User: The target is an SMI1/KNR4 family protein from the bacterium Sulfoacidibacillus ferrooxidans, and the chain shown may be only one domain of it. The binder is a nanobody of 123 residues. Both are numbered sequentially along the chains shown, not by an antibody scheme.
Target sequence: MMGGRDDFMEKEQFAKLLGYPSFYQLQNASTYSLLDMDSSYYITPTQQGWVVWCDAEEQMNQTNMVIFSTQREARFYLHALVKELQ
Starting binder: QVQLVESGGGLVQAGGSLRLSCAASESPISSYTVGWFRQAPGPEREFVATIFRSDGSTYYRNSVKGRFTISRDNAKNTVYLQMNNMKPEDTAVYYCAALRVRRSRGYLAYVYWGQGTQVTVSS

Modelled complex:
Amino acid sequence: MMGGRDDFMEKEQFAKLLGYPSFYQLQNASTYSLLDMDSSYYITPTQQGWVVWCDAEEQMNQTNMVIFSTQREARFYLHALVKELQ
Amino acid sequence: QVQLVESGGGLVQAGGSLRLSCAASESPISSYTVGWFRQAPGPEREFVATIFRSDGSTYYRNSVKGRFTISRDNAKNTVYLQMNNMKPEDTAVYYCAALRVRRSRGYLAYVYWGQGTQVTVSS
Repeated sequence: MMGGRDDFMEKEQFAKLLGYPSFYQLQNASTYSLLDMDSSYYITPTQQGWVVWCDAEEQMNQTNMVIFSTQREARFYLHALVKELQ
Repeated sequence: QVQLVESGGGLVQAGGSLRLSCAASESPISSYTVGWFRQAPGPEREFVATIFRSDGSTYYRNSVKGRFTISRDNAKNTVYLQMNNMKPEDTAVYYCAALRVRRSRGYLAYVYWGQGTQVTVSS
């Protein structure tokens, strides 16, 4: 019955996992975003640290998000990650 | 398509060390950004470490910094995770995965996964 076959998570469920009441509030809390194509990458402070995540539907899951202790580390990681797109 | 096989898991005492291997076949490991992930009972699979194909730079989750080291040996077509000063909370099945680039869709996803290797840290 439940859609457990997909690797993605509903966007509102993803926001609550990261400690935000809604997806809109999660996006608005982001202190950095990088638009490169059809999807955006975000760096968002959470109680677990600085989370790097992508708003593409098939990317919203724990496997595709990465947590860092500092914003600087998160920004370096995201910059290096998006070089893979070039 | 790259195929990945993890090995090196086992039982270790707290404070001990293990080295995990992620051996690639069908493609050079150097063609991929490779990450290590782990899954303990209950929680979702979580990121541990990544080594980037482009410049060999590395990134780690906070709880493993200074204890774990990811490295790559292109001649052996293998990525390693050296785990030192291990703690009971490191107990998990460890997976390696290779990143696929979807330039036309502007995103990246880890889609080539190994089968996993069990790591158990006893107190």
What does the binding site look like, and how does the starting binder sit on it?

Advisor: Every structure and binding outcome discussed here is a computer prediction; none is a measurement. The modelled site mixes greasy and acidic surface. One target helix offers Phe76, Tyr77, Ala80, Leu81 and Leu85, with the acids Glu73 and Glu84 among them. Strands add Tyr41, Val66 and Phe68, and Glu58 lies on another helix.

In the binder, CDR2 puts Phe52 and Tyr59 against the greasy helix face, while Arg53 pairs with target Glu84. Thr33 in CDR1 and Ser54 in CDR2 also hydrogen-bond to Glu84. In CDR3, Arg103 reaches the backbone at the helix end, Arg105 forms a salt bridge with Glu58, Tyr107 hydrogen-bonds to Glu58, and Leu108 nestles against Leu81 and Leu85. Framework residues Phe37, Phe47 and Trp113 cover Thr63 and Val66, and Lys65 pairs with Glu73.

User: Start with CDR3. If Arg105 becomes Phe and Tyr107 becomes Val, does binding to the target go down?

Advisor: Yes, it is predicted to go down, so the starting binder remains the parent. There, Arg105 and Tyr107 both engage target Glu58, by salt bridge and hydrogen bond. Neither Phe nor Val can offer that acid a charge or a side-chain hydrogen bond, which probably hurts. The model cannot place the new side chains reliably, and the two edits are not separated.

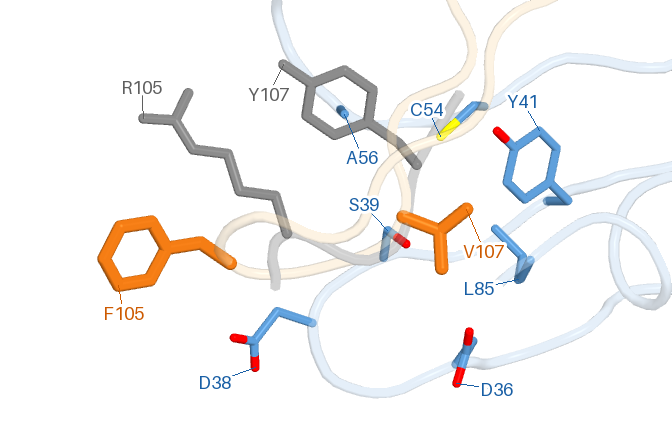
Close-up of Arg105 to Phe and Tyr107 to Val, with old side chains gray, new ones orange and target residues such as Asp38, Tyr41 and Leu85 blue. Here and below, any dashes link polar atoms that lie close in one sampled model; the description keeps to bonds found in a majority of the models.

User: Next, a mutant with Phe52 to Trp in CDR2, plus Gly106 to Leu and Tyr107 to Thr in CDR3. Is it better, worse or the same as the parent?

Advisor: Worse, by prediction, and the parent stays. Phe52 lies against target Tyr77, Ala80 and Leu81, Gly106 only grazes Ser39, Tyr41 and Leu85, and Tyr107 holds Glu58 and Gln59. One plausible cost is at 107, where Thr has no aromatic ring to cover Gln59. The new contacts are too uncertain to read, so the blame can't be divided.

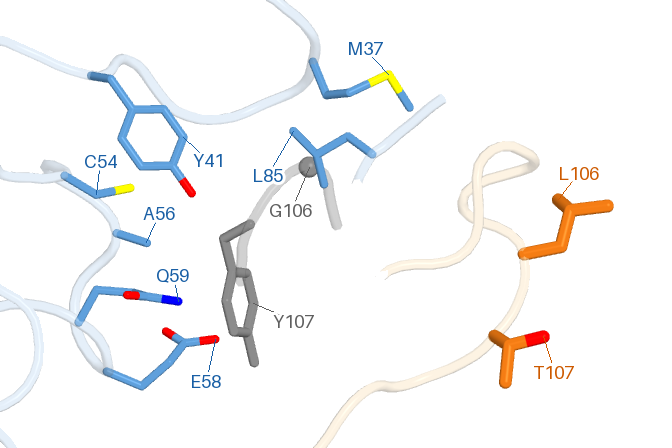
Close-up of Tyr107 to Thr and Gly106 to Leu, the variant laid onto the earlier design's pose, with target residues including Tyr41, Glu58, Gln59 and Leu85.

User: Are Arg103 to Lys and Tyr107 to His, both in CDR3, harmful or helpful to the complex?

Advisor: Neither; the mutant is predicted to be roughly neutral, and the parent is kept without them. Lys103 still rests on target Leu85 and hydrogen-bonds to the backbone of Gln86, though it gives up Arg103's bonds to the backbone of Glu84 and Leu85. His107 keeps the hydrogen bond to Glu58 and shifts its packing from Gln59 to Ala56. These are fairly conservative swaps, which may be why the hold survives.

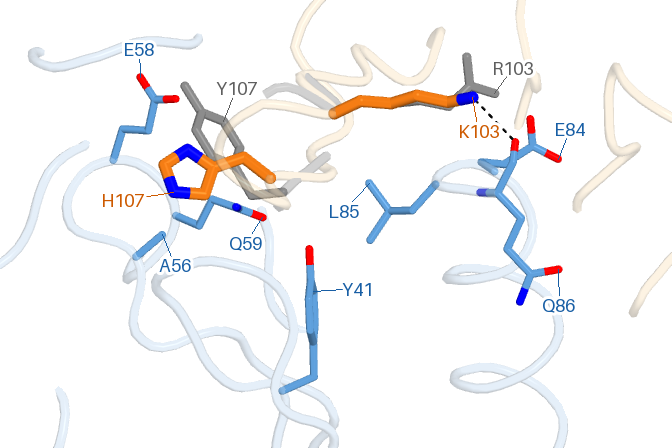
Close-up of Tyr107 to His and Arg103 to Lys, with target residues including Ala56, Glu58, Leu85 and Gln86.

User: Would you expect Thr33 to Val in CDR1, with Gly106 to Lys and Tyr110 to Ser in CDR3, to loosen the binder's hold?

Advisor: Yes, the model expects a looser hold, and the parent stands. Thr33 hydrogen-bonds to target Glu84, and Val has no polar group to replace that bond, a likely part of the loss. Gly106 and Tyr110 make only slight contact in the parent, Tyr110 with Asn64 and Tyr77. None of the replacements is placed with confidence, so their shares stay unknown.

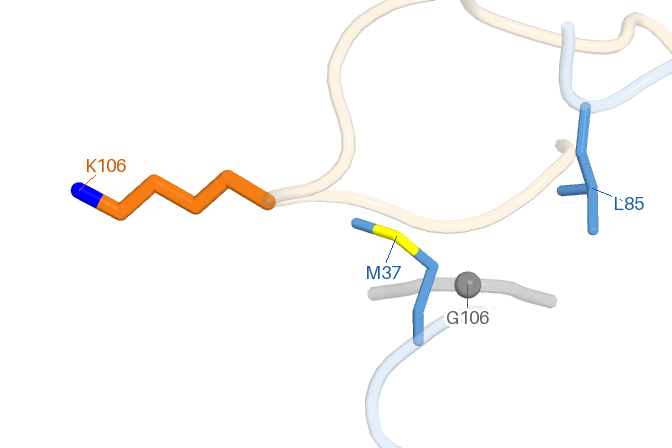
Close-up of Gly106 to Lys, the variant laid onto the earlier design's pose, with target Met37 and Leu85.

User: Phe52 to Leu and Ser57 to Leu in CDR2, together with Tyr110 to Glu in CDR3: good idea or bad idea for binding?

Advisor: Bad idea; predicted binding drops, and the parent is unchanged. Phe52 covers target Tyr77, Ala80 and Leu81. Leu is greasy too, but it lacks the aromatic ring, so it may cover that patch less well. Ser57 has no lasting target contact and Tyr110 only a light one. With no dependable pose for the mutant, the three edits can't be told apart.

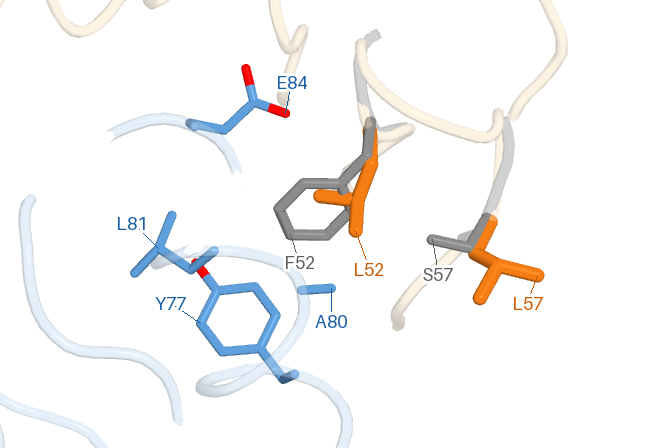
Close-up of Phe52 to Leu and Ser57 to Leu, the variant laid onto the earlier design's pose, with target Tyr77, Ala80, Leu81 and Glu84.

User: Now a single edit in CDR3, Ser104 to Arg. Is it deleterious?

Advisor: No; it is predicted to be advantageous, and Arg104 joins the parent. Ser104 sits at the edge of the interface near target Asp38, and Arg104 touches it just as lightly. Opposite charges may help a little at that distance. The other change is next door, where the backbone of Arg105 gains a hydrogen bond to Ser39.

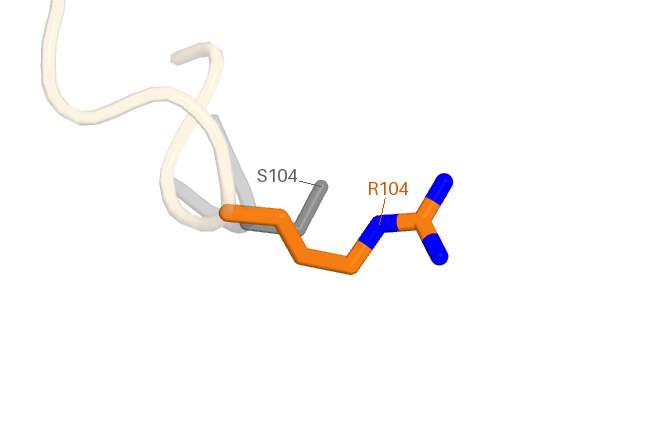
Close-up of Ser104 to Arg; no target residue is close enough to be drawn.

User: From that parent, take Asp55 to Gly and Tyr59 to Met in CDR2, plus Gly106 to Leu in CDR3. Does binding go down?

Advisor: Yes, it is predicted to go down, and the Arg104 parent is kept. Leu106 does gain packing on target Tyr41, Leu81 and Leu85. Against that, Gly55 cannot keep Asp55's salt bridge with Lys83, and Met59 loses Tyr59's contact with Ala80 and its hydrogen bond to the backbone of Phe76. The whole pose also shifts, and Arg103 lets go of the backbone of Leu85 and Gln86. The lost charge pair and hydrogen bonds probably outweigh the new greasy contact.

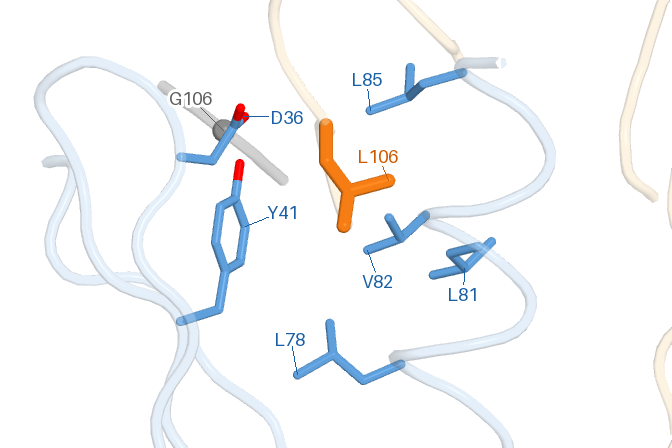
Close-up of Gly106 to Leu, the old binder laid onto the new pose, with target residues including Asp36, Tyr41, Leu81 and Leu85.

User: Arg105 to Ser and Leu108 to Pro, both in CDR3: better, worse or the same?

Advisor: Far worse, in the model's estimate, so the parent holds. Arg105 carries the salt bridge to target Glu58, and Ser has no charge to keep it. Leu108 packs against Leu81, Glu84 and Leu85 while its backbone hydrogen-bonds to Tyr41. Proline is rigid and may also disturb the loop. The mutant's pose is unreliable, and which edit costs more is open.

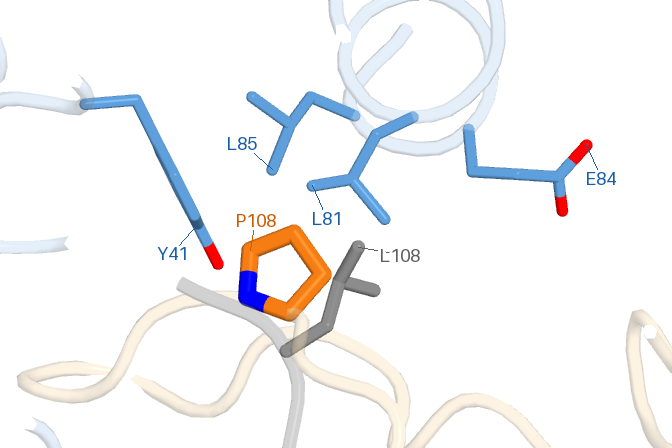
Close-up of Leu108 to Pro, with target Tyr41, Leu81, Glu84 and Leu85.

User: Is a mutant with Ser57 to Ile and Tyr59 to Leu in CDR2, and Arg102 to Lys in CDR3, harmful or helpful?

Advisor: Harmful, according to the prediction; the parent stays. Tyr59 is the main contact of the three, set among target Phe68, Phe76, Tyr77 and Ala80 and hydrogen-bonded to the backbone of Phe76. Leu could keep the greasy character but not that hydrogen bond, a likely cost. Ser57 only skims Ala80, and Arg102 has no stable target contact. The new side chains have no trustworthy placement.

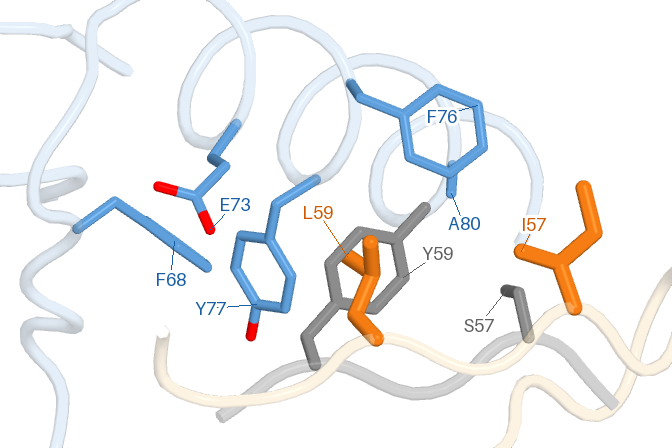
Close-up of Tyr59 to Leu and Ser57 to Ile, with target Phe68, Glu73, Phe76, Tyr77 and Ala80.

User: Would Arg104 to Lys and Arg105 to Pro in CDR3 loosen the hold?

Advisor: Yes, the hold is predicted to loosen, and neither edit is adopted. Lys104 stays as lightly placed near target Asp38 as Arg104 was. Pro105 rests on Asp38 but loses both the salt bridge to Glu58 and the backbone hydrogen bond to Ser39. Losing the positive charge opposite Glu58 is the likelier cause, though the edits came as a pair.

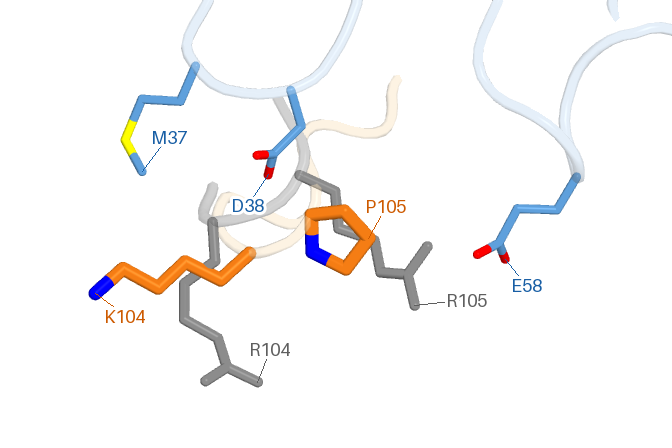
Close-up of Arg105 to Pro and Arg104 to Lys, with target Met37, Asp38 and Glu58.

User: Tyr59 to Glu in CDR2, on its own: good idea or bad idea?

Advisor: Bad idea; predicted binding drops by a large margin, and Tyr59 stays in the parent. As a single edit, it ties the loss to this position. Tyr59 lies among target Phe68, Phe76, Tyr77 and Ala80, and a negative charge is probably a poor match for such greasy surroundings. The model no longer finds a dependable pose.

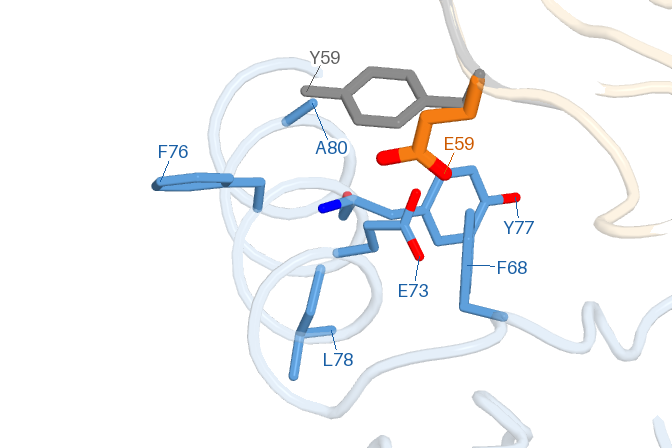
Close-up of Tyr59 to Glu, the variant laid onto the earlier design's pose, with target residues including Phe68, Phe76, Tyr77 and Ala80.

User: Is pairing Thr33 to Lys in CDR1 with Arg103 to Thr in CDR3 deleterious?

Advisor: Yes, it is predicted to be deleterious, and the parent remains. Lys33 might look attractive beside target Glu84, yet the mutant still loses. Arg103 hydrogen-bonds to the backbone of Leu85 and Gln86, and Thr is probably too short to reach them. The new contacts are unclear, so neither edit can be blamed alone.

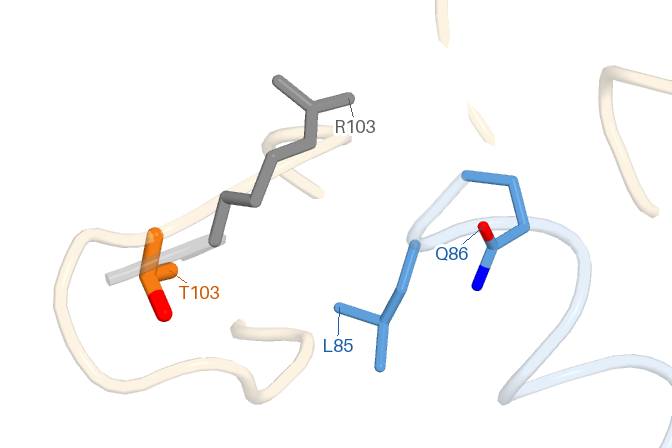
Close-up of Arg103 to Thr, with target Leu85 and Gln86.

User: What about Arg104 to Asp with Ala109 to Ser, both in CDR3? Does binding go down?

Advisor: No, it is predicted to go up, and both edits enter the parent. The contacts don't explain why. Asp104 has no steady target contact, and Ser109 touches Gln59 as faintly as Ala109 did. The mutant even loses Asp55's salt bridge with Lys83 and the backbone hydrogen bond from Arg105 to Ser39. The gain also warns against crediting Arg104's charge too firmly for the earlier improvement.

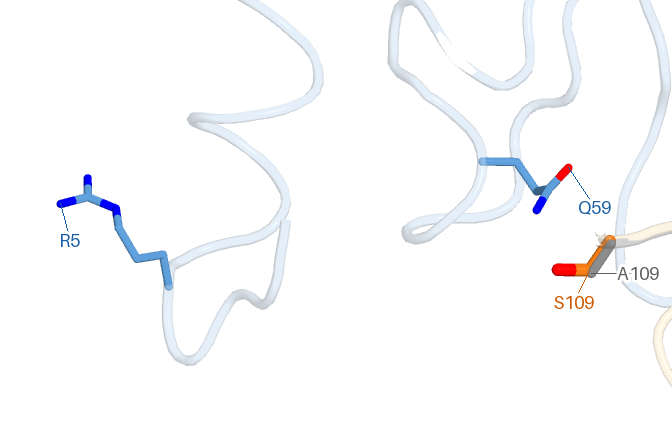
Close-up of Ala109 to Ser, with target Arg5 and Gln59.

User: Arg102 to Asn in CDR3, alone: better, worse or the same as this parent?

Advisor: Worse, by prediction, so Arg102 stays. Neither side chain has a steady target contact, so the effect is indirect at best. Elsewhere, the salt bridge from Asp55 to target Lys83 and the bond from Arg105's backbone to Ser39 return, but framework hydrogen bonds from Arg45 to Thr63 and from Asn62 to Gln48 and Ile67 disappear. These mixed changes don't settle the cause.

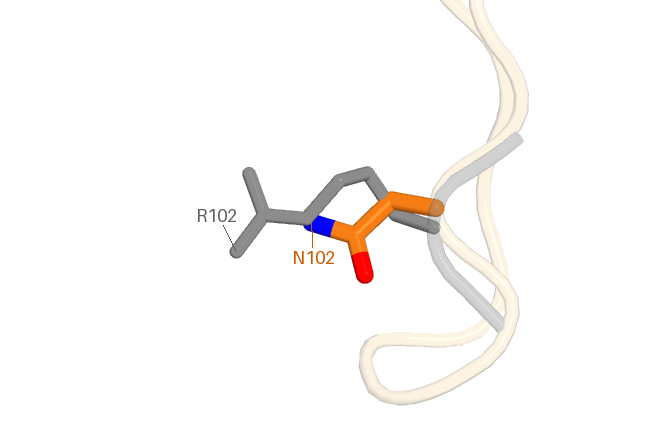
Close-up of Arg102 to Asn; no target residue is close enough to be drawn.

User: Are Thr33 to Ser in CDR1 and Leu99 to Ala in CDR3 harmful or helpful together?

Advisor: Helpful, with a large predicted gain, and both join the parent. Ser33 keeps the hydrogen bond to target Glu84, as its hydroxyl allows. Position 99 has no steady target contact before or after. The backbones of Ser54 and Arg105 gain hydrogen bonds to Glu84 and Ser39, while Asp55 moves unfavorably close to Glu84, like charge near like. That seems too little to explain so large a gain, and the edits aren't separated.

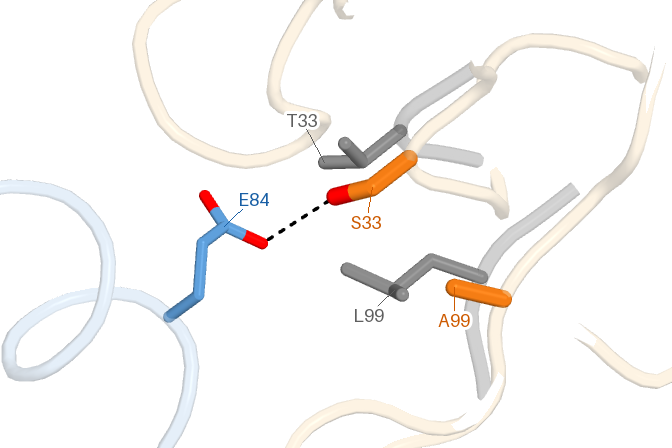
Close-up of Thr33 to Ser and Leu99 to Ala, with target Glu84.

User: Would Phe52 to Tyr in CDR2, with Gly106 to Leu and Tyr107 to Lys in CDR3, loosen the hold?

Advisor: Yes, by a large margin in the prediction, and the parent is unchanged. Phe52 sits on target Tyr77, Ala80 and Leu81. Tyr107 covers Tyr41, Ala56 and Gln59 and hydrogen-bonds to Glu58. Lys107 would bring a charge suited to Glu58 but no aromatic ring to cover its neighbors, a possible cost. No reliable pose emerges, so the three effects stay tangled.

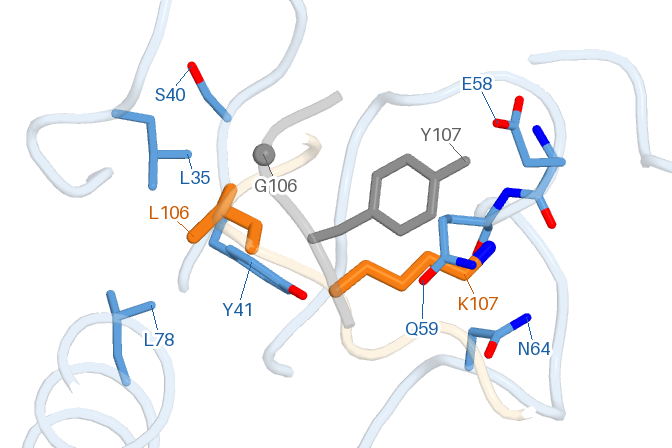
Close-up of Tyr107 to Lys and Gly106 to Leu, the variant laid onto the earlier design's pose, with target residues including Tyr41, Glu58 and Gln59.

User: Ser54 to Arg in CDR2, with Gly106 to Trp and Ser109 to Trp in CDR3: good idea or bad idea?

Advisor: Good idea; predicted affinity rises, and all three edits are carried forward. Arg54 keeps its backbone hydrogen bond to target Glu84, and its side chain now bonds to the backbone of Lys83 and Gln86. Trp106 covers Leu34, Tyr41, Val82 and Leu85, where Gly106 had no side chain to offer. That broad greasy contact probably helps, even though Tyr59 loses its packing on Phe68 and Phe76. Trp109 makes no steady contact, and no edit is tested alone.

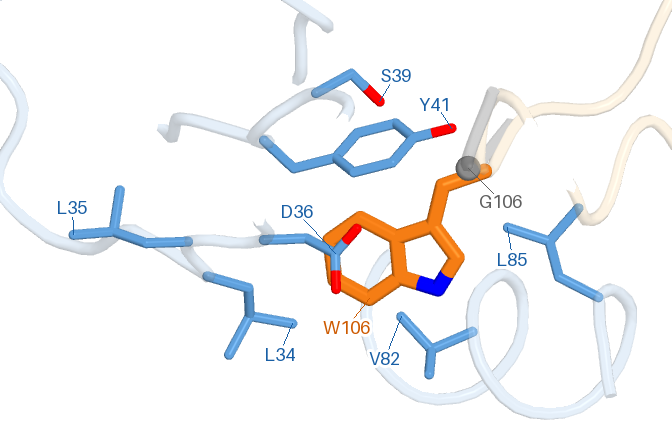
Close-up of Gly106 to Trp, with target residues including Leu34, Asp36, Tyr41, Val82 and Leu85.

User: Which design stands best at the end, and how does it compare with the start?

Advisor: The last mutant is the overall best, predicted to bind far better than the starting binder. It carries Ser33, Arg54, Ala99, Asp104, Trp106 and Trp109, and its modelled interface is confident.
Final binder: QVQLVESGGGLVQAGGSLRLSCAASESPISSYSVGWFRQAPGPEREFVATIFRRDGSTYYRNSVKGRFTISRDNAKNTVYLQMNNMKPEDTAVYYCAAARVRRDRWYLWYVYWGQGTQVTVSS

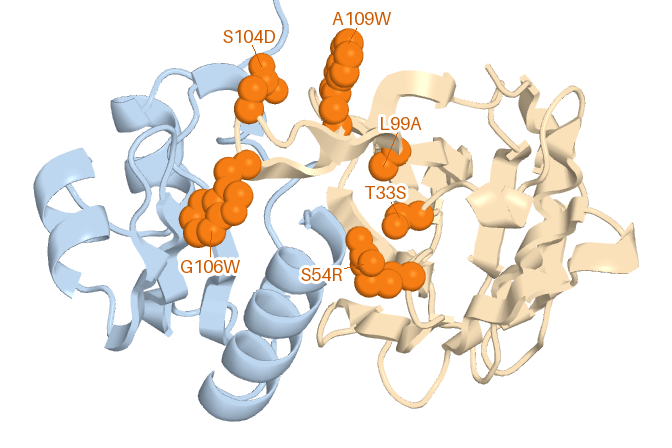
The whole final complex, target pale blue and binder pale orange, with the side chains that differ from the start shown as orange spheres.

User: So what does this target want from a binder?

Advisor: The predictions favor an aromatic anchor on the greasy helix face. Tyr59 has the clearest support, since Glu there, tested alone, is heavily penalized; Met and Leu also lose, but in company. Phe52 looks worth keeping, as Trp, Leu and Tyr all appear only in losing combinations.

Around that anchor, the acids want partners. Arg105 suits Glu58, and Phe, Ser and Pro there all sit in losing mutants. Tyr107 serves the same acid, with His tolerated beside Lys103. At 33, a small hydroxyl side chain suits Glu84, while Val and Lys occur in losses. A long, positively charged side chain at 103 can reach the backbone at the helix end, and Arg54 appears to do similar work. Leu108 is best left alone, with Pro the only alternative tried.

Position 106 seems to reward a broad aromatic: Trp arrives in a winning set, Leu and Lys only in losing ones. What to avoid is an acid at 59 and, more tentatively, the loss of positive charge at 105. Some positions resist a contact-based rule: Arg102 matters without touching the target, and 104 improves first with Arg, then with Asp alongside another edit. Those, like the gain with Ser33 and Ala99, need edits tested singly before anyone draws a firm lesson.